# Designing a minibinder against a Rhodococcus lipocalin-like protein

The target was a lipocalin-like domain-containing protein from Rhodococcus.

Target sequence: MSPRSDIPIADRIVGSWELVEYSTTSDTGTVGHPLGPDARGLIIYSADGFMSAQIMRPGRTLYRSANVHRGETSERGEAAGGYLAYSGPYHVDETNSAVWHEMAVSLYPNWIGDNQKRHVRFDGDRMTLSSDPLVFRTTTLLPALVWRRTAPMPAGSRPHHGETENHAHRRR

Starting binder sequence: SEEEKQRLFEEFLEAMLEALSDGNPKEIEELIEAMMQNPDFKGDEQVWEIAMFFRTDPDFVRKVFLGEQ

Predicted complex (target, then binder):
Amino acid sequence: MSPRSDIPIADRIVGSWELVEYSTTSDTGTVGHPLGPDARGLIIYSADGFMSAQIMRPGRTLYRSANVHRGETSERGEAAGGYLAYSGPYHVDETNSAVWHEMAVSLYPNWIGDNQKRHVRFDGDRMTLSSDPLVFRTTTLLPALVWRRTAPMPAGSRPHHGETENHAHRRR
Amino acid sequence: SEEEKQRLFEEFLEAMLEALSDGNPKEIEELIEAMMQNPDFKGDEQVWEIAMFFRTDPDFVRKVFLGEQ
């Protein structure tokens, strides 16, 4: 028997996490990246039960116009096509080590109101969120997003004088 | 039905694989748009992920689904 982490997922997940990797691995070990190998992202879980996620392909073509309202249809399509953004309430299922995201707000309108399940695993300062395997024909694909807790903001970048909270050393 | 949804998804995937083998990126994109707009796939994250692989990492698609090394 290996006693490990008595901290509930619901407590441990709270905070800000930056994306390390979004990958999918086949049953033969081939690795692919749906948003490219350099995908960037931020996911935030608030203590009051809300999450927000943004994940992007970083090499999207810039709009030719400086006016944000004047992007051509193809430019807007490419910009949106390489981006995931959604937010809403979340719930943790401690028994099955899963988190459920209600996508109340979503860049893709087709996801609004749907629920997304993620299996949660912690390993050191990293959190892996994975979805159920995709099975097509004789192939199994295993998607996973690896997240790392963000570093605290340096004191010089915000006025934070007097008593300093040791948030980072107290949370794992 | 779920069986009808799965059959439809597999038909789209087969067509996209054929277009990839033929080197026809315009047809791939047309198939992706038709698949993504289909109401049977509302909220289906797996459909989105497959479409992204055809757009972003077609070498993964070739290795996994077409047996290329």

All structures and effects on binding described here were a model's predictions, presumably reasonable but not measured.

## Helices 1, 3 and 4

Mutating binder tryptophan 48 to glutamate made predicted binding far weaker. The tryptophan, in helix 3, had rested against the target's Tyr22, Leu35, Leu84 and Trp111. Glutamate hydrogen-bonded to Trp111 but reached none of the others, suggesting that a smaller, charged side chain suited this greasy patch poorly.

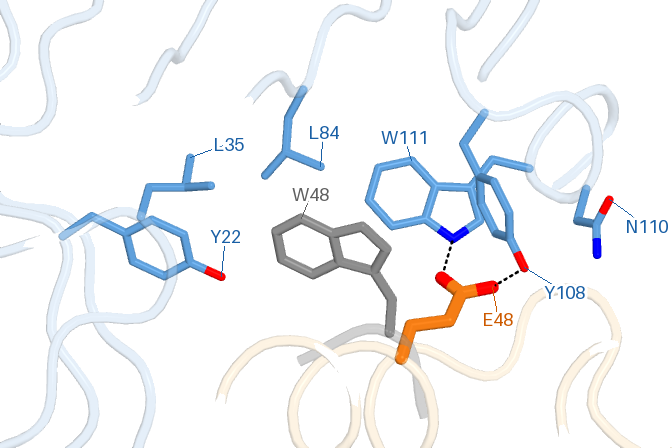
Tryptophan 48 to glutamate near Tyr22, Leu35, Leu84 and Trp111, with the old side chain gray, the new one orange and target residues blue. Here and below, any dashes link polar atoms that lie close in one sampled model; the text goes by what most predictions agree on, which may be fewer bonds.

Changing glutamate 10 to asparagine, in helix 1, was predicted to boost binding, and this variant became the baseline. Both residues touched target Phe136, but binder Phe9 and Leu17 now met target Leu134 and Phe136, respectively, while some helix 3 contacts lapsed. Removing a charge beside the aromatic ring may have helped helix 1 settle.

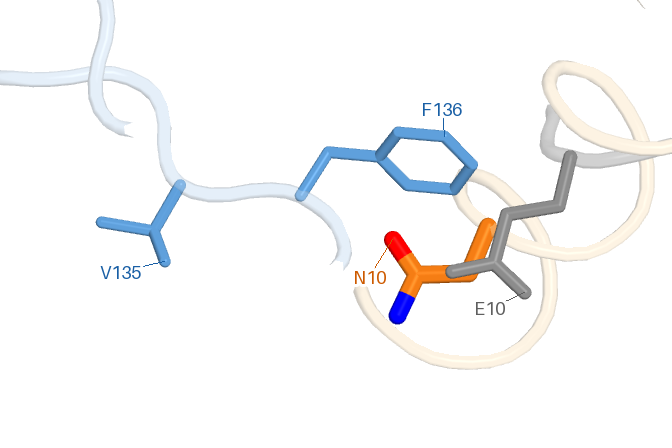
Glutamate 10 to asparagine beside target Val135 and Phe136.

The variant with phenylalanine 60 changed to glutamate scored below the new baseline. From helix 4, the ring had covered target Thr30, Val31, Gly32 and Leu141, whereas glutamate touched only Val31. A flexible carboxylate was probably a poor cover for this uncharged surface.

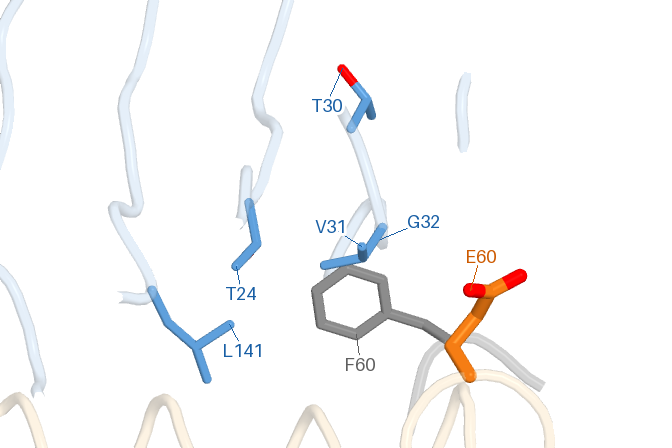
Phenylalanine 60 to glutamate near target Thr30, Val31, Gly32 and Leu141.

Together, phenylalanine 9 to leucine and phenylalanine 65 to leucine had a strongly negative predicted effect. Position 9 lost its hold on target Leu134. In helix 4, Leu65 still met target Phe136 and Thr139 but no longer Leu141. Both smaller side chains apparently lacked reach, although their costs could not be separated.

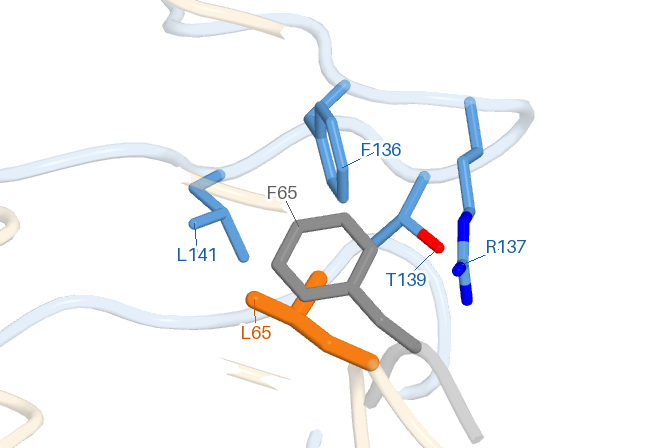
Phenylalanine 65 to leucine among target Phe136, Arg137, Thr139 and Leu141.

Predicted binding was weaker after mutating glutamate 14 to lysine. This helix 1 glutamate had leaned on target Phe136 and formed a salt bridge with Arg137. Lysine made no lasting contact, as might be expected when a positive charge faces another.

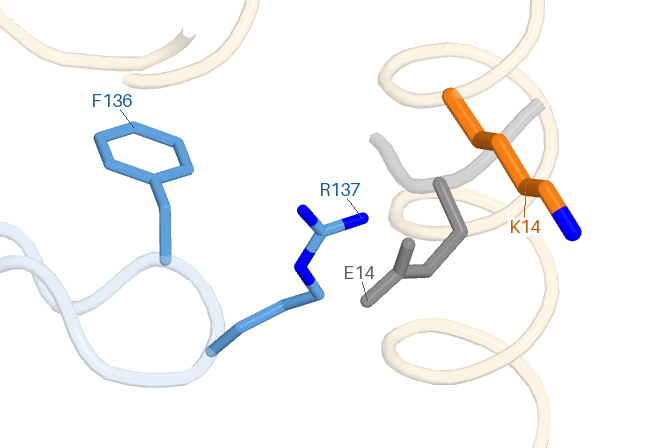
Glutamate 14 to lysine beside target Phe136 and Arg137.

Combining phenylalanine 9 to tryptophan with tryptophan 48 to lysine scored far below the baseline. The model could not place this binder reliably, so the new contacts were unknown. Extra bulk near target Leu134, a charge in the hydrophobic patch around target Trp111, or both might have been responsible.

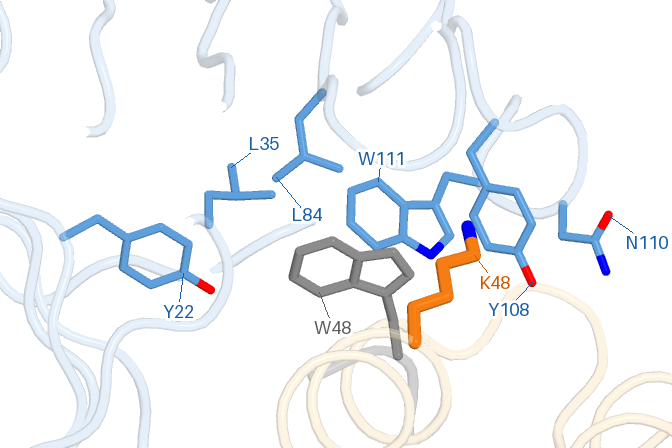
Tryptophan 48 to lysine, overlaid on the baseline's pose, near target Tyr22, Leu35, Leu84, Tyr108 and Trp111.

## Helix 3 and the preceding loop

The variant pairing lysine 42 to arginine with glutamine 46 to histidine scored above the baseline and replaced it. In the loop, Lys42 had hydrogen-bonded to the target backbone at Asn110 and Ile112 and formed a salt bridge with Asp114. Arginine engaged only Asn110, through packing and a backbone hydrogen bond. His46 kept glutamine's contact with target Leu134 and its bond to the Asp132 backbone, but not the bond to Pro133.

These contacts did not explain the gain, and neither mutation was tested alone. New hydrogen bonds elsewhere, from binder Gln6 to target Val135 and binder Gly43 to target Trp111, may have contributed.

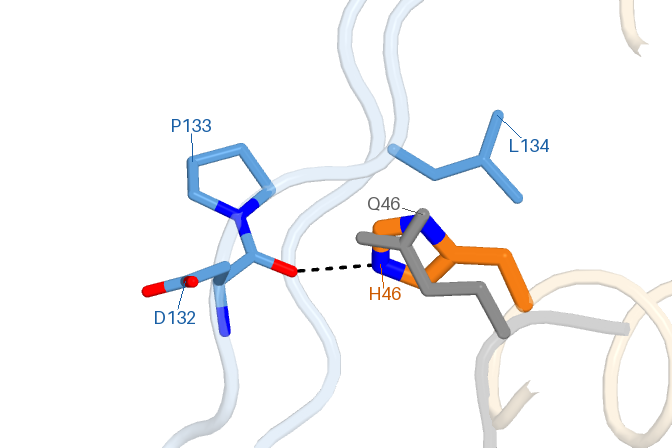
Glutamine 46 to histidine beside target Asp132, Pro133 and Leu134.

Tryptophan 48 to valine, together with methionine 52 to glutamine, was predicted to diminish binding. Valine retained target Tyr108 and Trp111 but fell short of Leu84. Farther along helix 3, glutamine hydrogen-bonded to the backbone of target Pro34, which methionine had only grazed. Lost hydrophobic bulk was a plausible cause, but either mutation could have mattered.

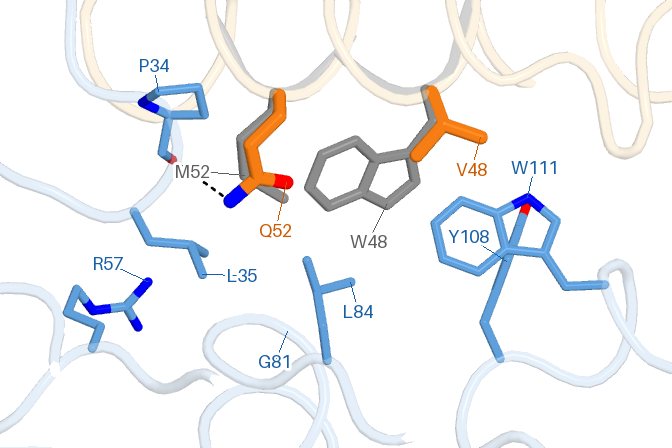
Tryptophan 48 to valine and methionine 52 to glutamine near target Pro34, Leu84, Tyr108 and Trp111.

## Helix 4 and its partners in helices 1 and 3

With phenylalanine 9 to isoleucine and phenylalanine 60 to leucine, predicted binding became much weaker. Ile9, like leucine before it, made no steady contact with the target. Leu60 kept target Thr30 and Gly32 but gave up Val31 and Leu141. Keeping these positions hydrophobic was apparently not enough.

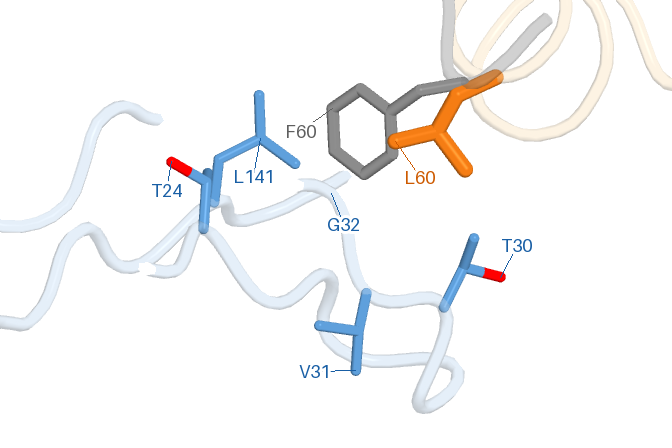
Phenylalanine 60 to leucine near target Thr30, Val31, Gly32 and Leu141.

The predicted effect of glutamate 45 to isoleucine plus phenylalanine 60 to tyrosine was strongly negative. In helix 3, position 45 traded its salt bridge with target Arg118 and its contact with Gln116 for packing against Trp111. Tyr60 still covered target Thr30, Val31 and Gly32 and hydrogen-bonded to the Thr24 backbone, but lost Leu141. Binder Glu49 also let go of Thr24, perhaps displaced by the added hydroxyl.

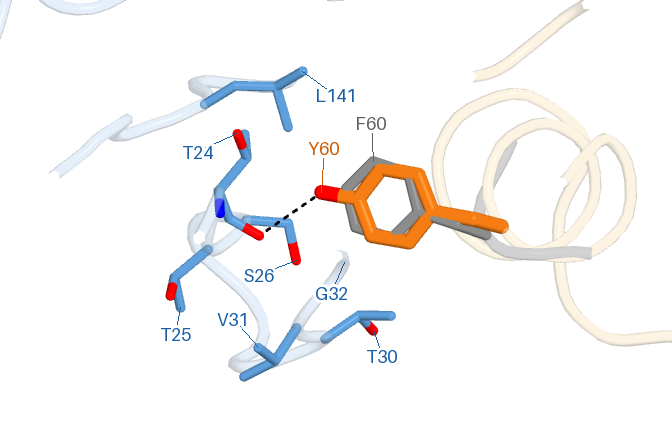
Phenylalanine 60 to tyrosine near target Thr24, Thr30, Val31, Gly32 and Leu141.

On its own, phenylalanine 60 to leucine scored below the baseline. Of the surface the ring had covered, leucine touched only target Gly32, suggesting that a broad, flat side chain fitted better. The drop was smaller than when Ile9 was also present, so replacing Phe9 probably carried its own cost.

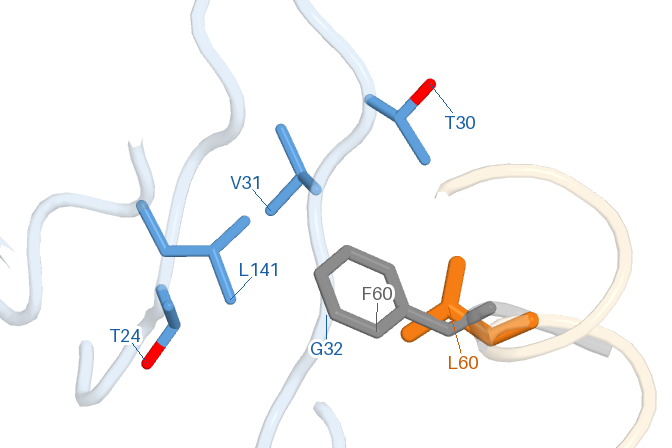
Phenylalanine 60 to leucine as a single mutation, near target Thr30, Val31, Gly32 and Leu141.

Glutamate 45 to isoleucine alone was predicted to diminish binding. Isoleucine again moved onto target Trp111, which apparently did not repay the lost salt bridge with Arg118, and the adjoining binder loop rearranged its hydrogen bonds. The earlier pairing with Tyr60 had fared worse still, implying that tyrosine added to the penalty.

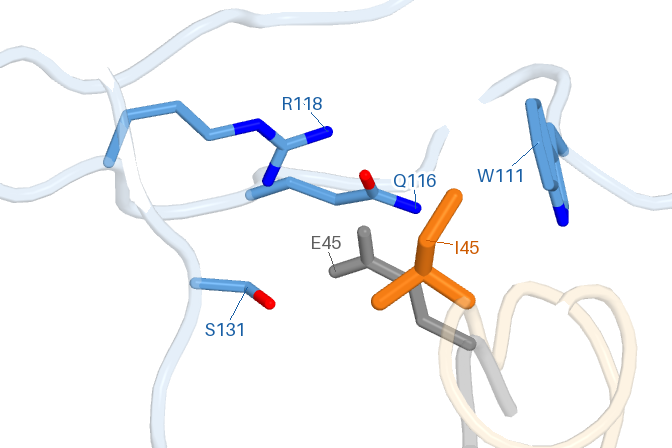
Glutamate 45 to isoleucine among target Trp111, Gln116 and Arg118.

Leucine 13 to tyrosine, combined with phenylalanine 60 to threonine, scored far below the baseline. In helix 1, tyrosine kept leucine's contact with target Phe136, reached Arg137 and hydrogen-bonded to Thr138. Threonine merely brushed the surface that Phe60 had covered. The binder shifted, and its Phe9 and Asn10 lost their target contacts, though neither mutation could be singled out as the cause.

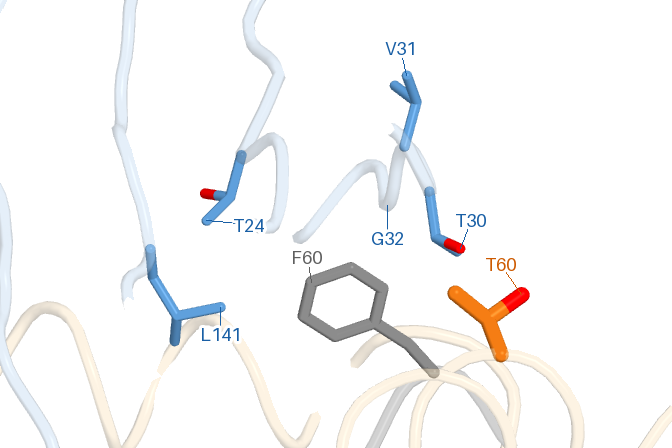
Phenylalanine 60 to threonine near target Thr30, Val31, Gly32 and Leu141.

## Along helix 3

Predicted binding was far weaker with histidine 46 to valine and glutamate 49 to isoleucine, and no dependable binding position emerged. His46 had hydrogen-bonded to the backbone of target Asp132, while Glu49 had bonded to Thr24 and lain against Pro34 and Pro143. Neither new side chain could form hydrogen bonds, which may have left helix 3 poorly anchored.

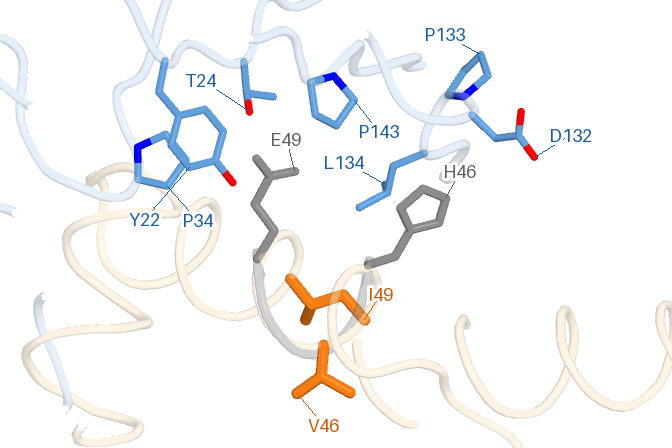
Histidine 46 to valine and glutamate 49 to isoleucine, overlaid on the baseline's pose, near target Thr24, Pro34, Asp132 and Leu134.

Methionine 52 to glutamine, by itself, had a negative predicted effect. Glutamine again bonded to the backbone of target Pro34, but binder Arg42 and Gly43 lost their backbone bonds to target Asn110 and Trp111. The local gain may have come at the loop's expense. It also meant that the earlier paired result could not be blamed on Val48 alone.

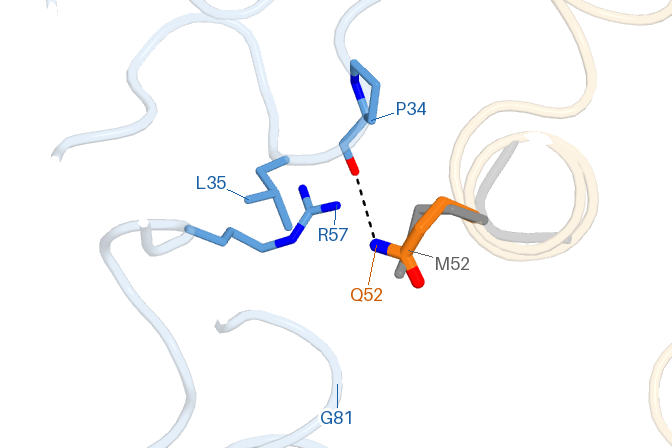
Methionine 52 to glutamine near target Pro34, Leu35, Arg57 and Gly81.

## The complete interface

The best design carried glutamate 10 to asparagine, lysine 42 to arginine and glutamine 46 to histidine. It scored far above the starting binder, and its interface was predicted with confidence.

Final sequence: SEEEKQRLFNEFLEAMLEALSDGNPKEIEELIEAMMQNPDFRGDEHVWEIAMFFRTDPDFVRKVFLGEQ

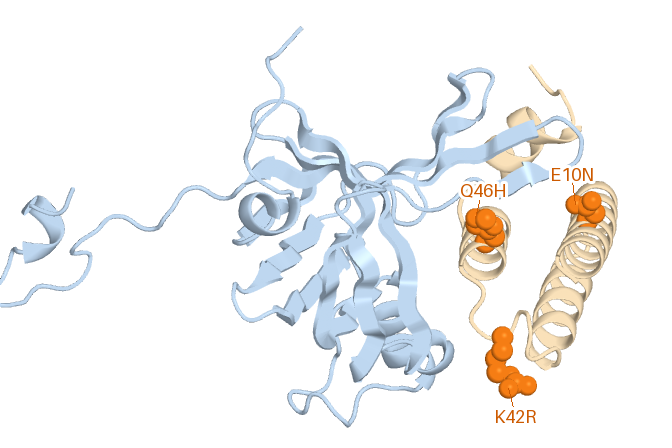
The final complex, with the target pale blue, the binder pale orange and the side chains that differ from the start as orange spheres.

The predictions favored large hydrophobic side chains on the target's nonpolar patches: binder Trp48 against Leu84, Tyr108 and Trp111, and binder Phe60 across Thr30 to Gly32 and Leu141. Binder Phe9 at Leu134 and Phe65 at Phe136 and Leu141 also appeared worth keeping, although they were changed only in combinations.

Among polar residues, the model preferred acidic Glu14 and Glu45 opposite target Arg137 and Arg118, neutral Asn10 beside target Phe136, and Arg42 with His46 as a pair. With less certainty, it favored keeping hydrogen-bonding side chains at binder positions 46 and 49.

The predictions argued against charges at binder positions 48 and 60, smaller replacements for the aromatic rings, and breaking either salt bridge. They also discouraged adding hydrogen bonds at the expense of existing contacts, as with Gln52 and probably Tyr60.